User: The target is a bacterial stress-response A/B barrel domain-containing protein: MASPLWQGADMLHHVVLLRFTAATTPSDIAEISQRFAALPARIAGIQSFAGGPDCSPEGLQQGFTHGWLLSFADAAARDGYLHHPAHLDFVSFLKPFVDDVLVSDFHAS

The starting nanobody, numbered sequentially, is: QVKLQQSGGGLVQPGGSLRLSCAASESDIEYYNPGWYRQAPGNQRELVATIKKGGKINYADSVKGRFTISRDNAKNTVYLQMNNLEPGDTAVYYCNLKDIFSTSDDDNYWGQGTQVTVSS

In silico complex, binder last:
Amino acid sequence: MASPLWQGADMLHHVVLLRFTAATTPSDIAEISQRFAALPARIAGIQSFAGGPDCSPEGLQQGFTHGWLLSFADAAARDGYLHHPAHLDFVSFLKPFVDDVLVSDFHAS
Amino acid sequence: QVKLQQSGGGLVQPGGSLRLSCAASESDIEYYNPGWYRQAPGNQRELVATIKKGGKINYADSVKGRFTISRDNAKNTVYLQMNNLEPGDTAVYYCNLKDIFSTSDDDNYWGQGTQVTVSS
């Protein structure tokens, strides 16, 4: 019998941190967050989704005020997400508001 | 599709200066992270300088203090000011625009290249 789910053992986690332009308003960020959160219903393969404003007290954010964490069963699912039309449309919407992005993908251990 | 047109290269004596320009069309450079690269014969293309959309600048150690990257979004142009040129700076220089959401080199656009030659 297979092990009863050491969940995330082979899962791929996709971390996205955003630094917004000075002109980006809280209302813009709320719309960006809403559109981002709508992707799981439109794109198969997103197994979990979380995101929000930074709350770290350490002062090491380097201007990245918001983060999102997505999970996928494997790299193929992550690649399908990256190339999915709904994701590409979201990225096109997002670009004018963003000064920099940091992406890190890793497998859970 | 972004098109990049470079200008400003040439022959210069050691200690001299040149300014390279890279004008974009078909898209606004403000949505990209520009860079300059160079390639001498027999060598791999190497990074010279980058300037992110948010203004953060990085230089290769070999050009720090001598080269300055800048951008003018209104003119849709990226510049490289090269001062105190040395024979080791001789190369073809390429401007590059990298999409800020790029996950691969496929989202990069390259200029045609500009020869810079530093010789006595």
């Amino acid at each position: 019998m297979a092990s009863p789910l050491w969940q995330g053992a082979d899962m791929l986690h996709h971390v996205v941190l955003l630094r917004f332009t000075a002109a980006t308003t809280p209302s813009d960020i709320a719309e960006i967050s809403q559109r981002f959160a709508a992707l799981p219903a439109r794109i198969a393969g997103i197994q979990s989704f979380a995101g929000g404003p930074d709350c770290s007290p350490e002062g090491l954010q380097q201007g990245f005020t918001h983060g999102w964490l997505l999970s996928f069963a494997d790299a193929a699912a992550r690649d399908g997400y990256l190339h999915h039309p709904a994701h590409l449309d979201f990225v096109s919407f997002l670009k004018p508001f963003v000064d920099d992005v940091l992406v890190s993908d890793f497998h859970a251990s | 599709q972004v098109k990049l047109q470079q200008s400003g290269g040439g022959l210069v004596q050691p200690g001299g200066s040149l300014r390279l320009s890279c004008a974009a069309s078909e898209s606004d450079i403000e949505y990209y992270n520009p860079g300059w690269y160079r390639q001498a014969p027999g060598n791999q293309r190497e990074l010279v300088a980058t300037i992110k959309k948010g203004g953060k600048i990085n230089y290769a150690d070999s050009v720090k203090g001598r080269f300055t990257i800048s951008r003018d979004n209104a003119k849709n142009t990226v510049y490289l000011q090269m001062n105190n040129l040395e024979p080791g700076d001789t190369a073809v220089y390429y401007c590059n625009l990298k999409d800020i959401f790029s996950t691969s080199d496929d989202d990069n656009y390259w200029g045609q290249g500009t020869q810079v030659t530093v010789s006595s």

Model: All structures and binding outcomes here are computed predictions, not measurements.

User: What does Y31→F + G54→S + T103→I do? Binder Y31 rests on target P96, G54 grazes target D99, and T103 has no steady partner.

Model: Predicted affinity is much higher, and this becomes the working design. F31 meets target K95 and P96, S54 forms a backbone-to-backbone hydrogen bond with target D99, and I103 reaches target L82, H87, L88 and V91. The added hydrophobic packing and hydrogen bond may both help, though no edit is isolated.

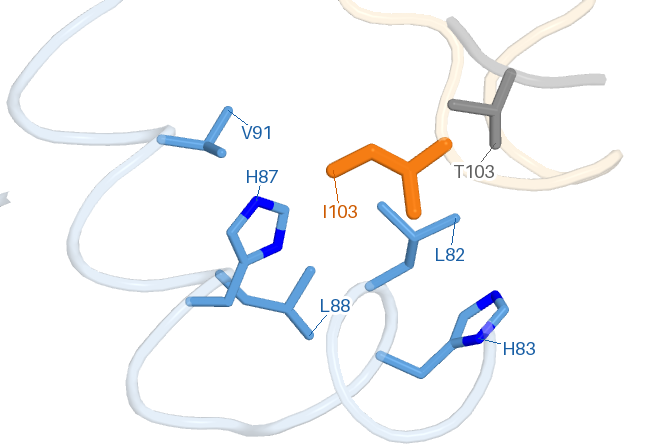
T103→I beside target L82, H83, H87, L88 and V91, with the old side chain gray, the new one orange and the target blue. The close-ups each come from a single predicted structure, whose polar contacts are dashed; the description keeps to bonds found in a majority of the models.

User: And K53→N + I100→F + S104→L? K53 hydrogen-bonds to the target backbone at K95 and V98. I100 brushes target K95, V98 and V101, and S104 grazes target H83.

Model: This is a large predicted loss, with no reliable bound structure. Asparagine may be too short to keep lysine's hydrogen bonds.

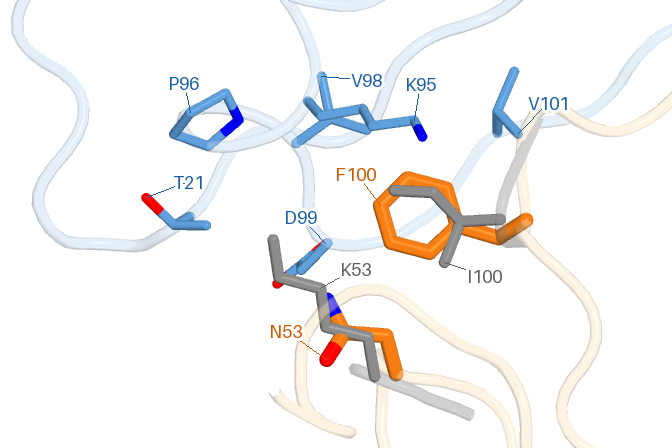
K53→N + I100→F near target K95, V98, D99 and V101.

User: What about F101→L + S104→G? Unlike the peripheral S104, F101 nestles among target L18, V91, L94, K95, V98 and V101.

Model: Predicted affinity is lower. L101 no longer reaches target L18 or V98, and G104 makes no steady contact. Leucine probably fills this hydrophobic patch less fully than the ring.

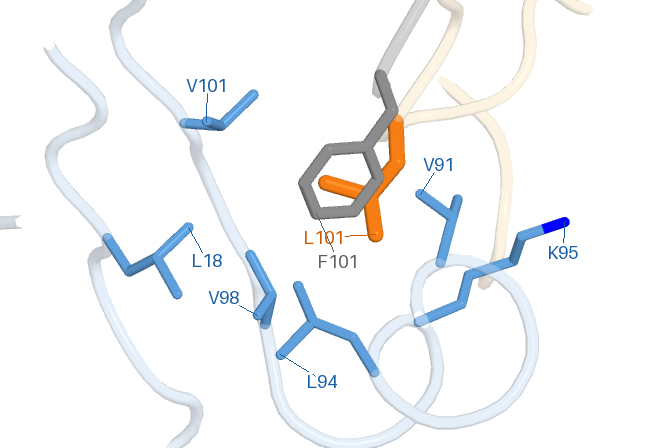
F101→L among target L18, V91, L94, K95, V98 and V101.

User: How does S54→P + D99→E + I100→V fare? S54 bonds to target D99, the binder's own D99 forms a salt bridge with target K95, and I100 skims target V98.

Model: It is predicted to weaken binding greatly, and the nanobody cannot be placed with confidence. Proline restricts the backbone and lacks an amide hydrogen, so it may disrupt the bond at binder position 54.

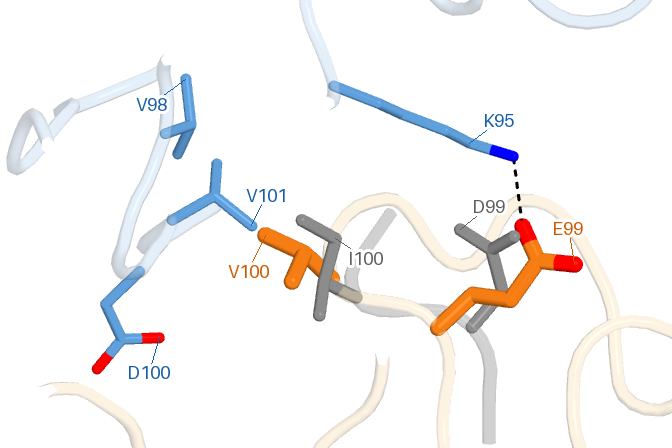
D99→E + I100→V near target K95, V98, D100 and V101.

User: Consider K52→N + S104→L. K52 forms a salt bridge with target D100, while S104 lies by target H83.

Model: Predicted affinity falls sharply, leaving the binding geometry uncertain. Losing the charge pair is a plausible cause, although L104 could contribute.

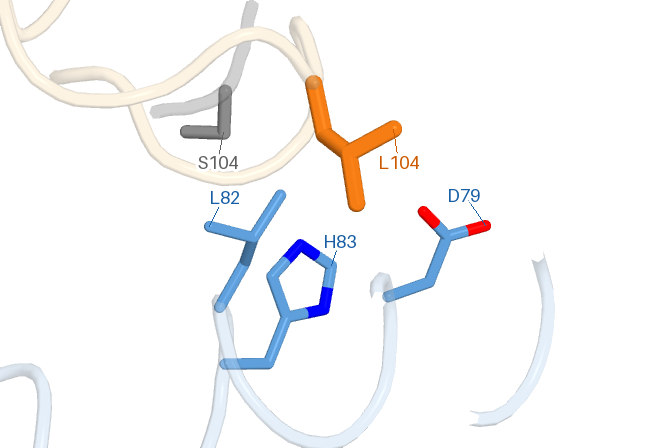
S104→L beside target D79, L82 and H83.

User: What of K53→M + F101→E, at the lysine that bonds to the target backbone and the ring in the hydrophobic patch?

Model: The pair is predicted to be strongly deleterious, and no dependable complex emerges. Methionine cannot donate lysine's hydrogen bonds, and burying glutamate among nonpolar residues is probably costly.

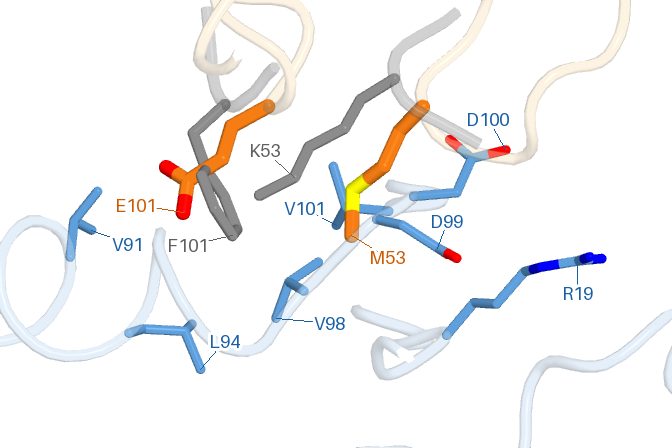
K53→M + F101→E laid onto the earlier design's pose, near target V91, L94, V98 and D99.

User: And F31→W + D99→Y? F31 lies against target K95 and P96, and binder D99 pairs with that same lysine.

Model: Modelled binding is far weaker, with no trustworthy contacts to inspect. Two larger side chains may crowd the space around target K95.

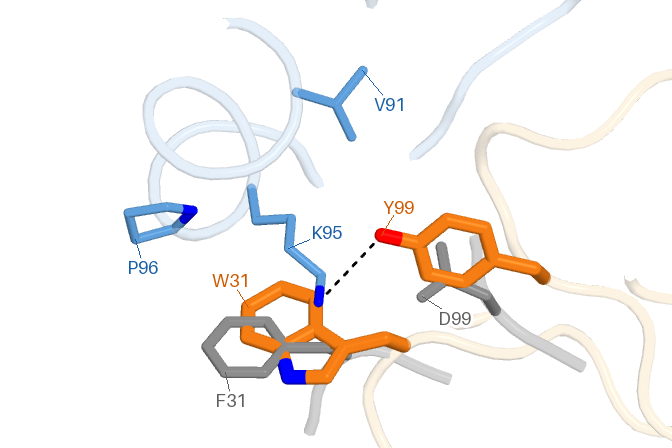
F31→W + D99→Y near target V91, K95 and P96.

User: What happens with K52→I + I103→H + S104→V? K52 pairs with target D100, I103 covers the helical surface around target L82, and S104 brushes target H83.

Model: A large predicted loss follows, and the pose is unresolved. The variant removes the charge at binder position 52 and makes 103 more polar, and either could be responsible.

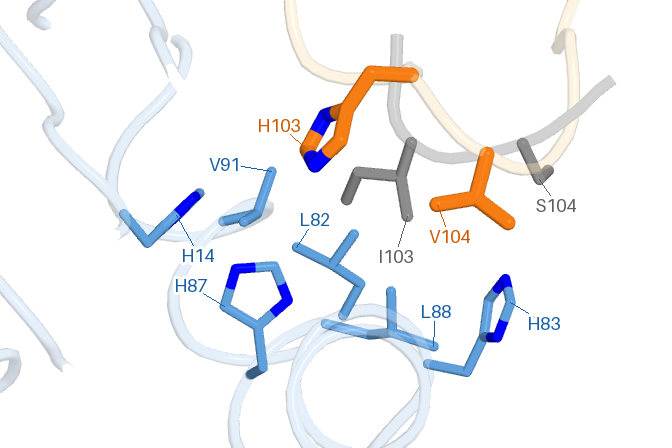
I103→H + S104→V near target L82, H83, H87 and L88.

User: How about K53→H + S104→T? K53 holds the backbone of target K95 and V98, and S104 only just reaches target H83.

Model: Predicted affinity is much lower. T104 now rests on target H83, but H53 keeps only the hydrogen bond to target V98. S54 also loses target D99, and F101 loses target L18, suggesting that K53 helps seat the wider interface.

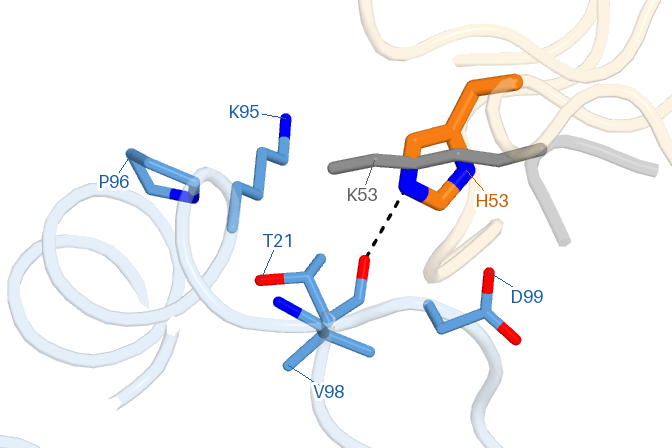
K53→H near target K95, P96, V98 and D99.

User: And F31→I + K53→N + F101→L? All three existing residues touch target K95, and the last two also meet target V98.

Model: These are predicted to weaken binding severely, with no clear placement on the target. N53 and L101 each appear in earlier predicted losses, so lost hydrogen bonds and poorer filling may add up.

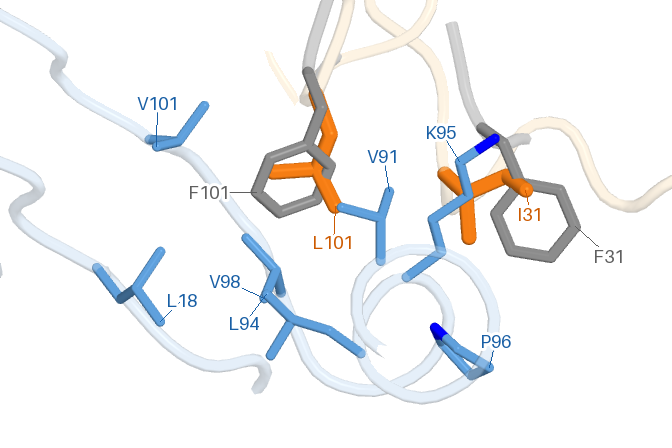
F31→I + F101→L near target L18, L94, K95, P96 and V98.

User: What does Y32→F + I100→M do? Y32 has no steady target contact, and I100 lightly touches target K95, V98 and V101.

Model: It is predicted to be beneficial, and both edits enter the working design. F32 still has no steady partner, while M100 settles against target V98 and D99. Flexible, unbranched methionine may fit this surface better than isoleucine, though F32 could help indirectly.

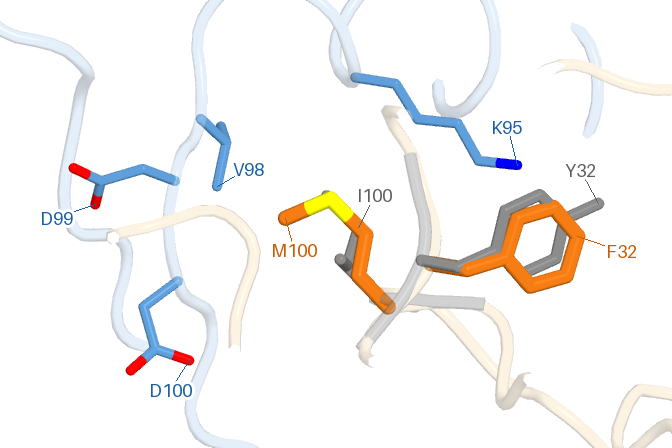
Y32→F + I100→M with target K95, V98, D99 and D100.

User: Consider F31→Y + M100→L + I103→V. F31 touches target K95 and P96, M100 touches target V98 and D99, and I103 now sits on target L82 and H83.

Model: The predicted loss is large. Y31 and V103 keep the same partners, while L100 trades target D99 for V101. Such modest contact changes do not explain the size of the drop.

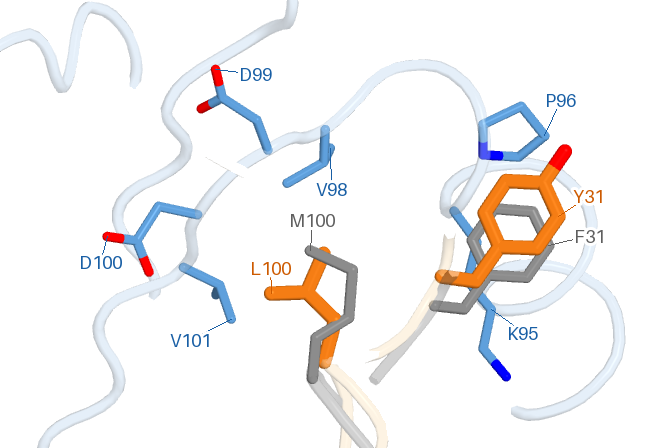
F31→Y + M100→L near target K95, P96, V98, D99 and V101.

User: What about K98→R + D99→P + N108→I? Of these binder residues, only D99 has a steady contact, its salt bridge to target K95.

Model: Predicted affinity is higher, so all three join the working design. None of the new residues steadily touches the target, and the salt bridge is gone, so contacts do not explain the gain. Proline might stiffen the CDR3 loop in a useful shape.

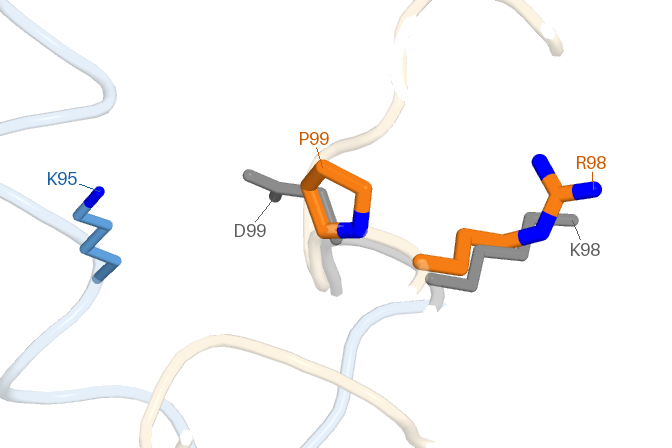
K98→R + D99→P with target K95.

User: And S54→N + F101→R + I103→R? S54 bonds to target D99, F101 fills the hydrophobic patch, and I103 leans on target L82 and H83.

Model: This is predicted to be highly deleterious, with no credible docking arrangement. Charged arginines probably suit these largely nonpolar sites poorly.

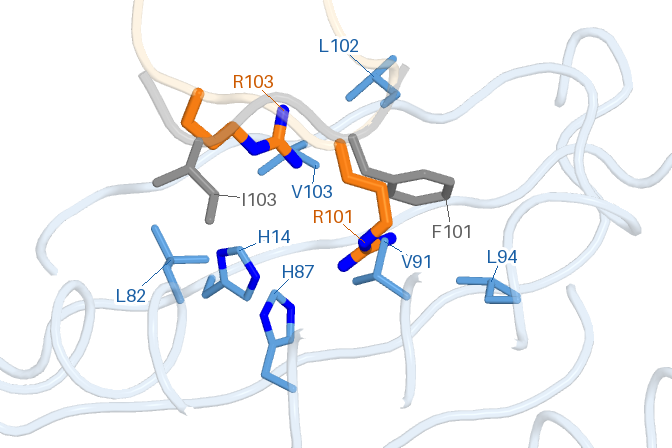
F101→R + I103→R laid onto the earlier design's pose, near target L82, H87, V91 and L94.

User: How does D28→T + M100→I fare? D28 has no steady partner, while M100 now lies along target K95, V98 and D99.

Model: It is predicted to weaken binding. T28 makes no steady contact, and I100 only grazes target K95, V98 and V101. That supports the idea that methionine's closer packing matters.

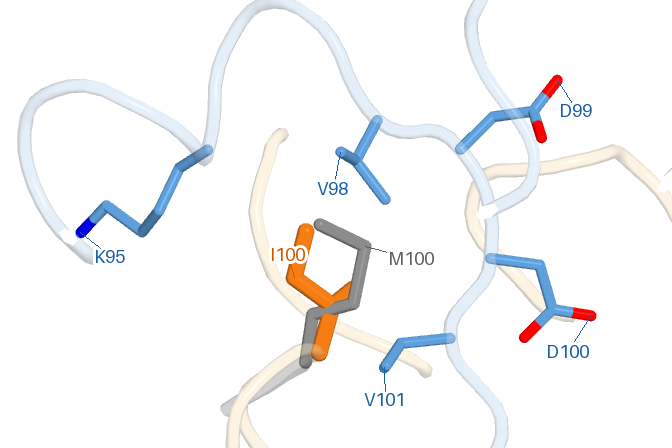
M100→I near target K95, V98, D99 and V101.

User: What of K53→E + M100→R? Both existing residues contact target K95, V98 and D99.

Model: Predicted affinity drops steeply, and the complex is poorly defined. Glutamate cannot replace lysine as a hydrogen bond donor, and it may be repelled by target D99 and D100.

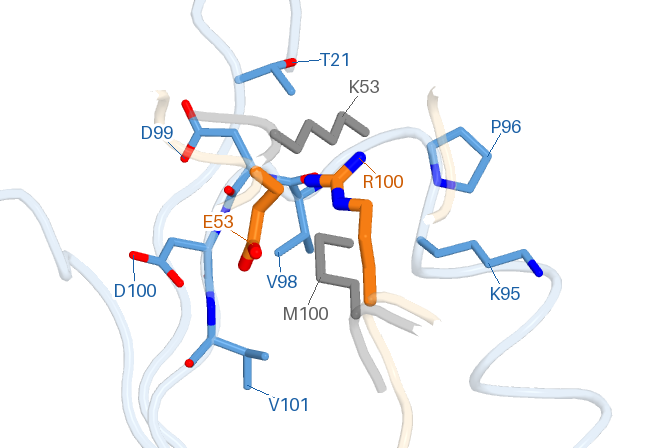
K53→E + M100→R laid onto the earlier design's pose, near target K95, V98, D99 and D100.

User: And S54→L + M100→G + F101→Y? S54 and M100 both meet target D99, and F101 occupies the patch around target L94.

Model: The result is a large predicted loss without a settled pose. Glycine gives up methionine's packing, and tyrosine may push a hydroxyl into nonpolar surroundings.

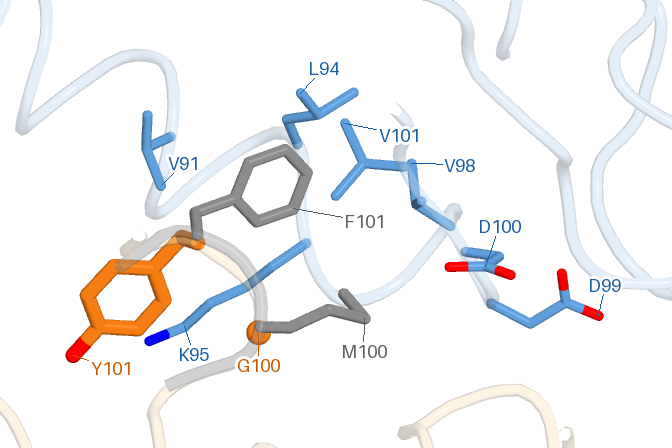
M100→G + F101→Y laid onto the earlier design's pose, near target V91, L94, V98 and D99.

User: What happens with F31→P + K53→T + F101→W? F31 rests on target P96, K53 bonds to the nearby target backbone, and F101 reaches target L18.

Model: Computed binding is much weaker, and the contacts cannot be read reliably. Tryptophan may be too bulky, but the other two edits could equally account for the loss.

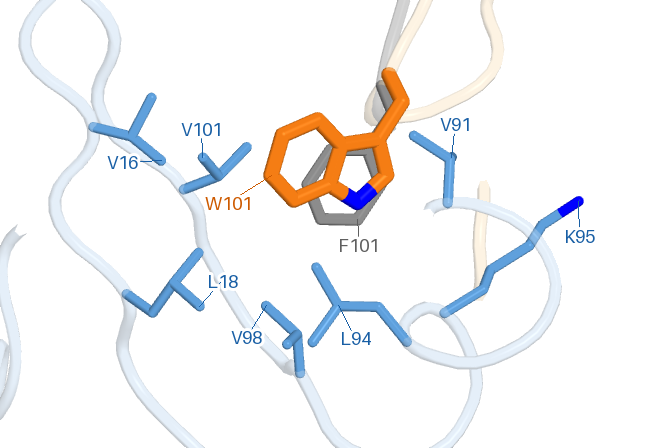
F101→W among target V16, L18, V91, L94 and V101.

User: How about F31→L + M100→F + F101→V? All three existing side chains gather around target K95.

Model: Predicted affinity is far lower, with no convincing bound arrangement. Valine probably underfills the hydrophobic patch, and a rigid ring may fit binder position 100 poorly.

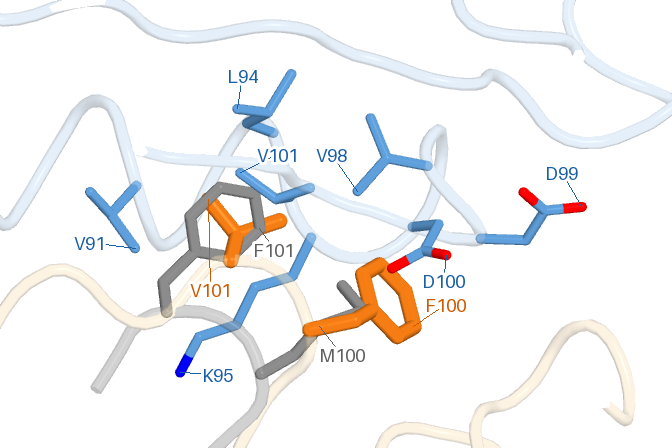
M100→F + F101→V near target V91, L94, K95, V98 and D99.

User: Which design is best overall?

Model: The working design carrying Y31→F + Y32→F + G54→S + K98→R + D99→P + I100→M + T103→I + N108→I has a confidently modelled interface and much higher predicted affinity than the start: QVKLQQSGGGLVQPGGSLRLSCAASESDIEFFNPGWYRQAPGNQRELVATIKKSGKINYADSVKGRFTISRDNAKNTVYLQMNNLEPGDTAVYYCNLRPMFSISDDDIYWGQGTQVTVSS

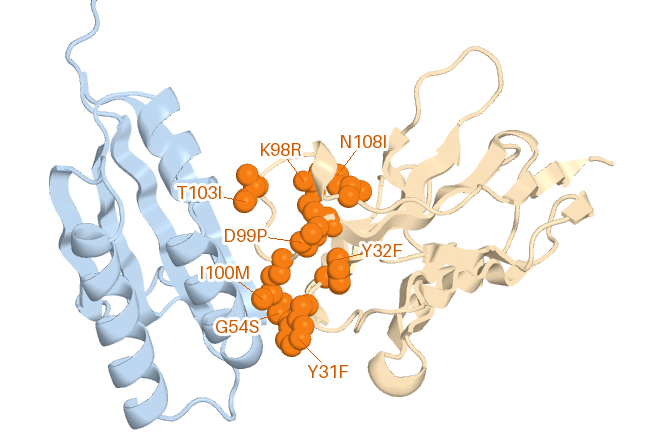
The final complex, with the target pale blue, the binder pale orange and side chains that differ from the start as orange spheres.

User: What does this target want from a binder?

Model: The predictions favor fitted hydrophobic side chains: F101 in the patch around target L18, V91 and L94, F31 on target K95 and P96, flexible M100 along target V98 and D99, and I103 on target L82 and H83. They also favor polar anchors in CDR2: K52 paired with target D100, K53 bonded to the backbone of target K95 and V98, and S54 backbone-bonded to target D99. The salt bridge to target K95 appears dispensable.

Because the edits come in groups, individual roles remain inferences. Still, the predictions argue against replacing either CDR2 lysine, resizing F101, or putting charge at binder positions 100, 101 or 103.